The target is a bacterial four helix bundle protein: MQSFKDLTVWQKSFELVEKIYSCTSELPREEMFGVVGQLRRAAVSIPSNIAEGCARNNRKEYLQFIGIARGSAAEVETQLLIIQKVYDLDVEAELMLLNEVRRMLTTLNQKLRT

The starting design is a 70-residue minibinder: MISKEEVKEAFEQFMEFVKENSSLETQIEIFENFLEFFESRGLEEDEVFKEIAEDLKEAIKEAKEKLKKQ

Computed backbone of the complex, before any changes:
Amino acid sequence: MQSFKDLTVWQKSFELVEKIYSCTSELPREEMFGVVGQLRRAAVSIPSNIAEGCARNNRKEYLQFIGIARGSAAEVETQLLIIQKVYDLDVEAELMLLNEVRRMLTTLNQKLRT
Amino acid sequence: MISKEEVKEAFEQFMEFVKENSSLETQIEIFENFLEFFESRGLEEDEVFKEIAEDLKEAIKEAKEKLKKQ
């Protein structure tokens, strides 16, 4: 049960990575070294921290890595809002998926604290 | 928690998804970012992440070779 839910959030975070790369592929090349690069690295860190937390097989460490993933998700939101405003880019699908991932990470974080 | 086999299988499915849905340039960028993350965290010390890193390197090599033929 717990493993299945962890797998679901991890798979959704992978989908988010692909969506972010896809929607930013149209932006000017110089942004790949700035805001877009930061956004893409933050997106990759979400599933990567979940996976690292799972590999530790330790509840306290798992909670720590889930917290890091949540911080990365907050960074992704900020950067998506920046590129939406600056480039008038439609990021609604990406924001919806991000919010789904954030809700699941928050639930998991609360569960691990009990 | 997710088992090591589930971690590897989910990553393999993700890599297939990326190959099916992304340009060769985007595949390289995604896979290089994951590889860079793993290397920066020393995750290759874990056998599962070592195997994933090797798969990422092979996929990057294949994508770069396909780009040369375009």
């Amino acid at each position: 049960m717990q493993s299945f839910k962890d797998l679901t959030v991890w798979q959704k975070s992978f989908e988010l990575v692909e969506k972010i790369y896809s929607c930013t592929s149209e932006l000017p090349r110089e942004e790949m070294f700035g805001v877009v690069g930061q956004l893409r690295r933050a997106a990759v860190s979400i599933p990567s921290n979940i996976a690292e937390g799972c590999a530790r097989n330790n509840r306290k460490e798992y909670l720590q890595f889930i917290g890091i993933a949540r911080g990365s998700a907050a960074e992704v939101e900020t950067q998506l809002l920046i590129i939406q405003k600056v480039y008038d880019l439609d990021v609604e699908a990406e924001l919806m998926l991000l919010n789904e991932v954030r809700r699941m990470l928050t639930t998991l974080n609360q569960k691990l604290r009990t | 928690m997710i088992s090591k086999e589930e971690v590897k299988e989910a990553f393999e499915q993700f890599m297939e998804f990326v190959k099916e849905n992304s340009s060769l340039e985007t595949q390289i960028e995604i896979f290089e970012n994951f590889l860079e993350f793993f290397e920066s965290r020393g995750l290759e010390e874990d056998e599962v992440f070592k195997e994933i890193a090797e798969d990422l390197k092979e996929a990057i090599k294949e994508a770069k070779e396909k780009l040369k033929k375009q």

All structures and binding outcomes here are computed predictions, not measurements.

The first candidate, I2L, is a predicted improvement. In the binder's N-terminal loop, leucine lies against the same target residues as isoleucine: D6, L7, W10 and C54. The backbone of binder M1 also gains a hydrogen bond to target D6, so the different branching may let the loop settle more comfortably. This candidate becomes the baseline.

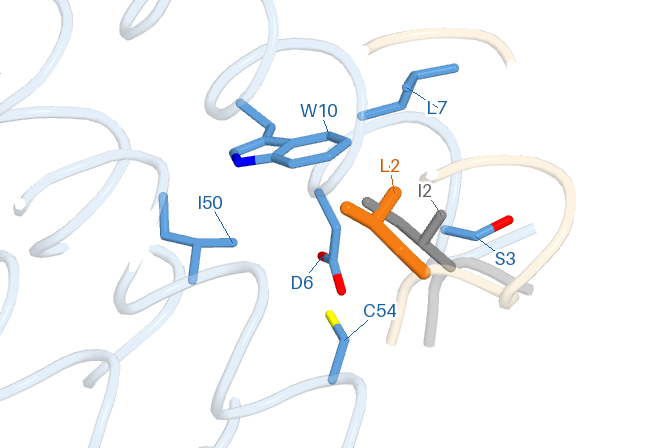
I2L, with the old side chain in gray, the new in orange, and target residues including D6, L7, W10 and C54 in blue. Only one of the repeated predictions is pictured each time, with dashes for its possible hydrogen bonds; the text counts only contacts that most of the models share.

With L2I/S22N, interaction with the target is expected to be strongly disfavoured. The complex cannot be modelled reliably, leaving no new contacts to inspect. Since L2I merely restores the starting residue, the replacement of binder S22, a loop residue that grazed target E18, probably adds to the damage.

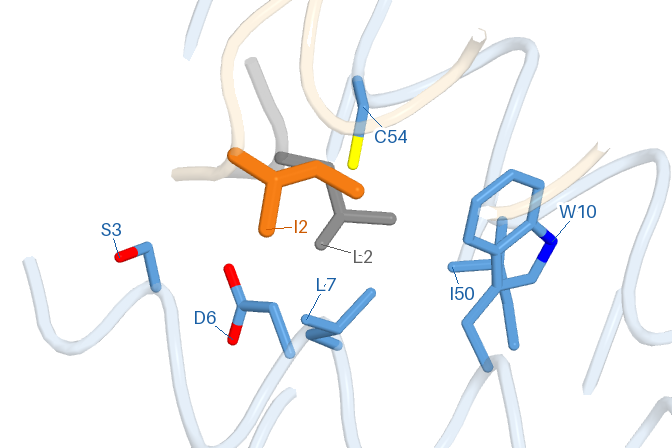
L2I beside target L7, W10 and C54.

E6D/F37Y is predicted to bind more weakly than the baseline. In binder helix 1, the shorter D6 loses a hydrogen bond to target S3. In helix 2, Y37 trades contact with target S45 for hydrogen bonds to N49 and E52, while binder R41 approaches the similarly charged target R56. Either replacement could be responsible.

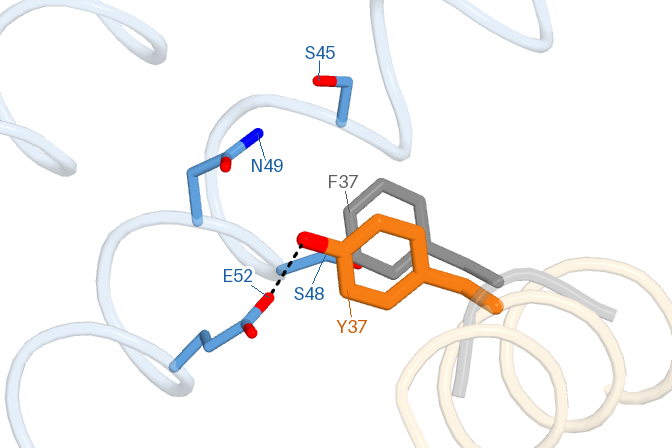
F37Y among target S45, S48, N49 and E52.

Carrying I30A, the binder underperforms the baseline in the prediction. This helix 2 position still touches target Y21, but a lone methyl group presumably covers less of the aromatic ring than isoleucine does.

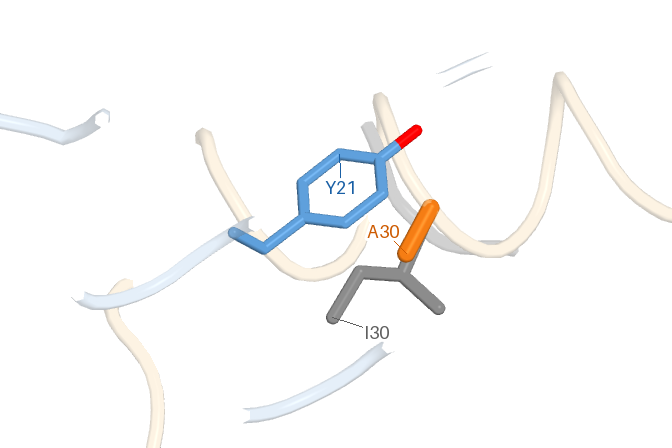
I30A next to target Y21.

L2F/F49Q reads as a large loss for predicted binding, with no dependable placement of the binder. It enlarges the loop residue beside target L7 and W10 and removes a helix 3 ring that rested on target A51 and A55. Crowding and lost hydrophobic contact are both plausible, but cannot be separated.

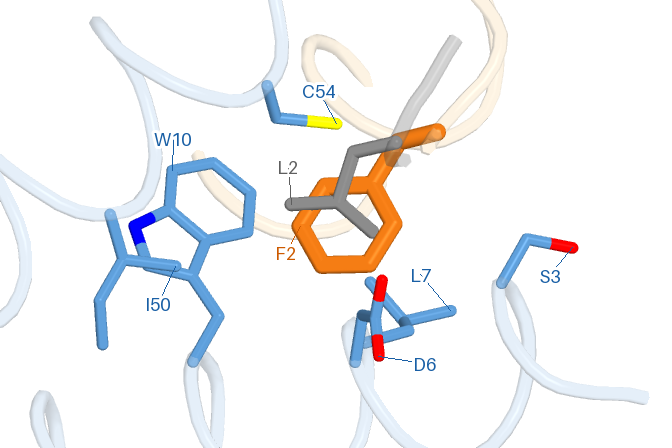
L2F near target L7, W10 and C54.

R41E is a probable impairment of modelled binding. The binder's helix 2 arginine forms a salt bridge with target E52, whereas glutamate puts two negative charges together, a likely source of repulsion. Binder F34 also loses touch with target V17.

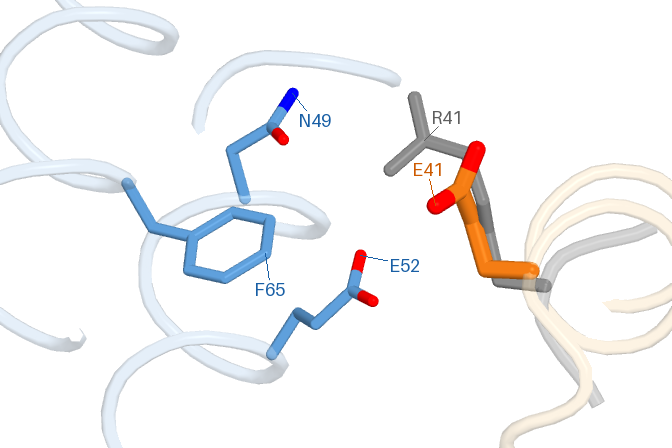
Binder R41E with target N49, E52 and F65.

Under E29D, the interaction is expected to be essentially unaffected. The shorter acid in helix 2 keeps both the contact with target Y21 and the salt bridge to target R40, suggesting some tolerance for length. The baseline retains E29.

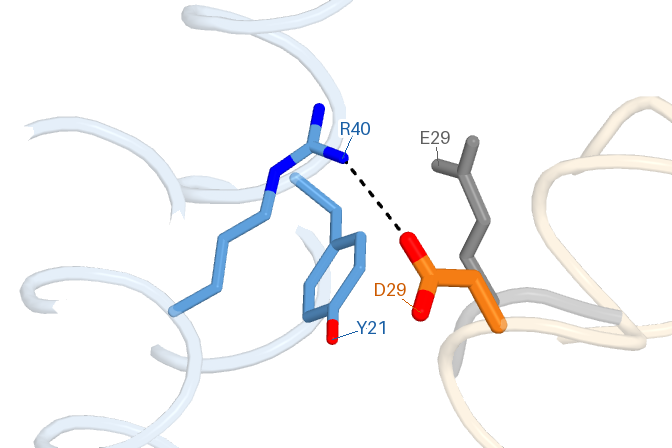
E29D beside target Y21 and R40.

As a variant of the baseline, F37Q is predicted to be a much stronger binder. Phenylalanine lay against target S45 and S48; glutamine touches V44 and S45 and hydrogen bonds to the backbone of target R41. Binder N33 gains a bond to the backbone of target R40, while binder A10 and R41 reach target Q11 and S48, respectively. A flexible amide apparently suits this partly polar surface better than a ring. F37Q joins I2L in the baseline.

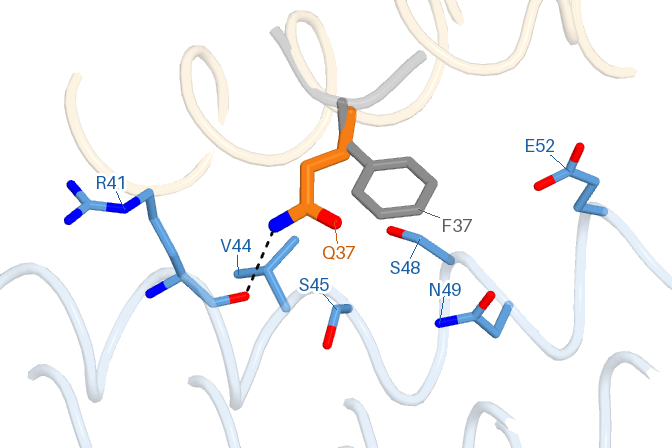
F37Q among target R41, V44, S45 and S48.

The candidate carrying Q37Y falls far short of the baseline in predicted binding. Tyrosine hydrogen bonds to target N49 and E52, but the bonds to the target backbone at R40 and R41 both disappear. Where a hydrogen bond forms, and the bulk that comes with it, seem to matter more than polarity alone.

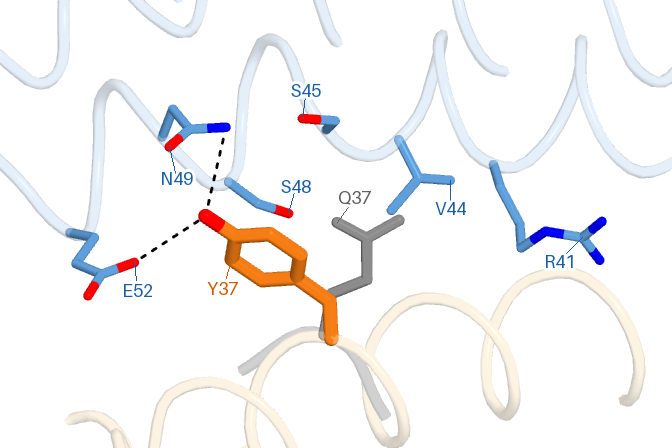
Q37Y with target R41, S48, N49 and E52.

F11I amounts to a large computed loss. In helix 1, isoleucine still meets target W10 and F14, but binder A10 and D46 lose contact with target Q11 and A55, respectively. The two target aromatics probably fit a broad, flat ring better than a smaller branched chain.

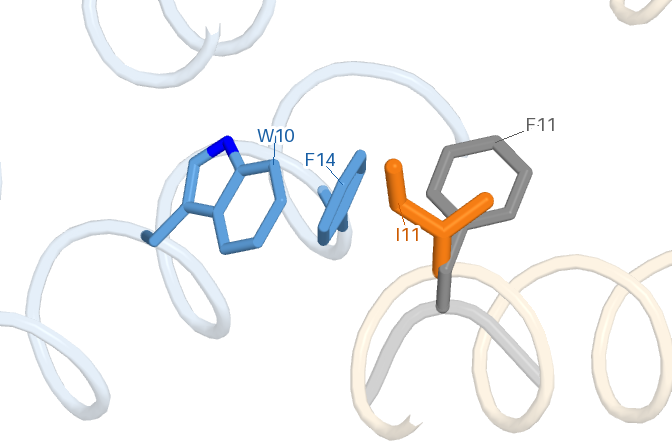
F11I against target W10 and F14.

For N21K/E29D, the prediction is an improvement. Binder position 21, in helix 1, previously had no consistent partner and now forms a salt bridge with target E18. Binder D29 rests on target Y21, without the bridges that E29 made to target R29 and R40. Because E29D alone was neutral on an earlier baseline, lysine is the likelier contributor, though it is not tested alone. Both replacements enter the baseline.

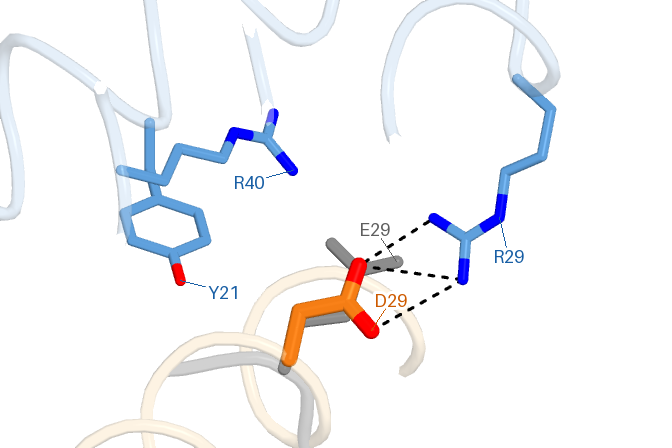
Binder E29D near target Y21, R29 and R40.

With F17Y/D46M, binding is expected to be disfavoured. Y17 in binder helix 1 adds a hydrogen bond to its contact with target E18, and loop residue M46 leans on target A55, which aspartate only brushed. Binder R41 loses packing against target N49, but the contacts offer no clear explanation.

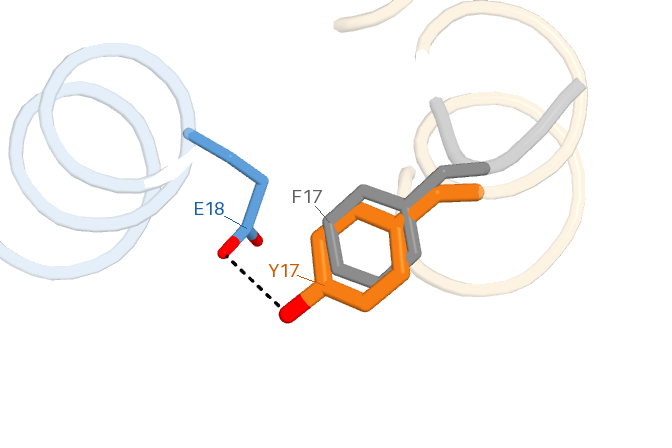
F17Y beside target E18.

A10G/F17Y is modelled as a weaker binder than the baseline. Tyrosine again bonds to target E18. In helix 1, alanine sat against target W10 and Q11, whereas glycine only skims target W10 and F14. Lost packing may outweigh the added bond, although the pair cannot establish that.

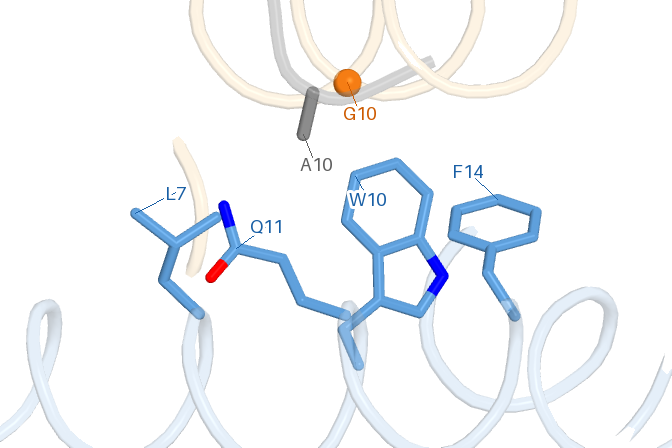
A10G near target W10, Q11 and F14.

Carrying V7I/A10G, the binder roughly matches the baseline in predicted binding. Glycine again makes scant contact, while the larger I7, also in helix 1, keeps valine's contact with target W10 and extends to A55. Neither replacement is carried forward.

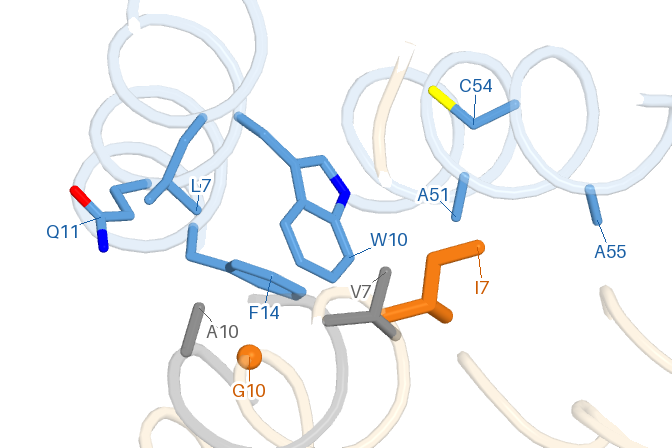
V7I/A10G among target W10, Q11, F14 and A55.

A10G alone comes out as a loss for computed binding. Its packing against target W10 and Q11 fades, and binder E6, F34 and F38 lose contact with target L7, V17 and S48, respectively. Alanine probably helps both by filling space and by stabilizing the helix. The comparison also suggests that V7I compensated for glycine in the preceding candidate.

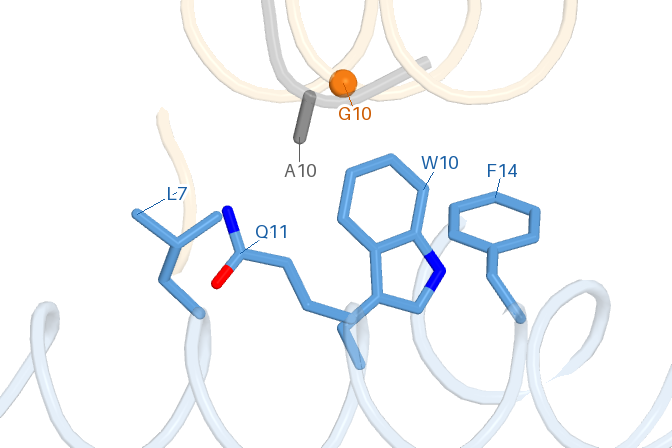
A10G with target L7, W10, Q11 and F14.

D46M alone is a predicted impairment. Methionine makes fuller contact with target A55 than aspartate did, but binder F49 loses its own contact there, so the new side chain may displace a useful one. Since D46M and A10G are each unfavourable alone, the effect of their earlier partner F17Y remains unresolved.

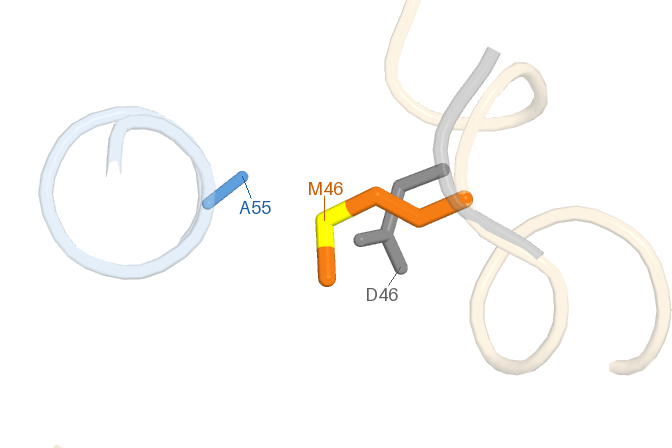
D46M next to target A55.

The best design carries I2L/N21K/E29D/F37Q. Its interface is modelled with confidence, and it is predicted to bind far better than the starting design.

Its sequence is: MLSKEEVKEAFEQFMEFVKEKSSLETQIDIFENFLEQFESRGLEEDEVFKEIAEDLKEAIKEAKEKLKKQ

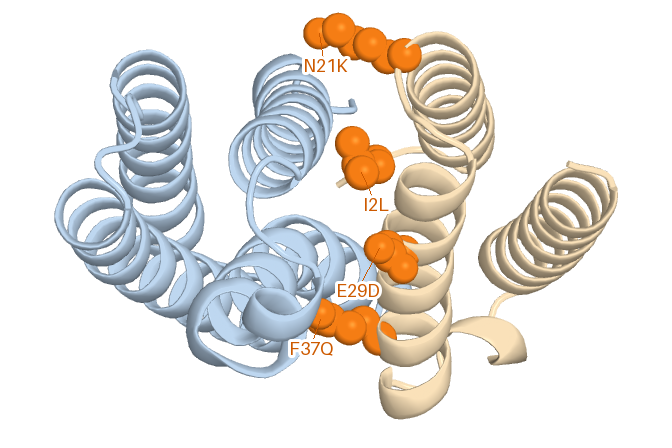
The final complex, with the target in pale blue, the binder in pale orange and the side chains that differ from the start as orange spheres.

Against this target, the predictions favour a binder that covers the exposed aromatic residues with well-fitted hydrophobic side chains. That means leucine at binder position 2 beside target L7 and W10, alanine at 10 against target W10, phenylalanine at 11 against target W10 and F14, and isoleucine at 30 on target Y21. Binder F34 and F49 extend this packing, although neither is varied alone.

Among polar contacts, the predictions favour glutamine at binder position 37 to reach the target backbone, arginine at 41 opposite target E52, and probably lysine at 21 opposite target E18. Position 29 appears to accept either acid. They disfavour an aromatic ring at 37, a negative charge at 41, methionine at 46, and smaller side chains at 10, 11 or 30. A new contact is best judged together with the contacts it displaces.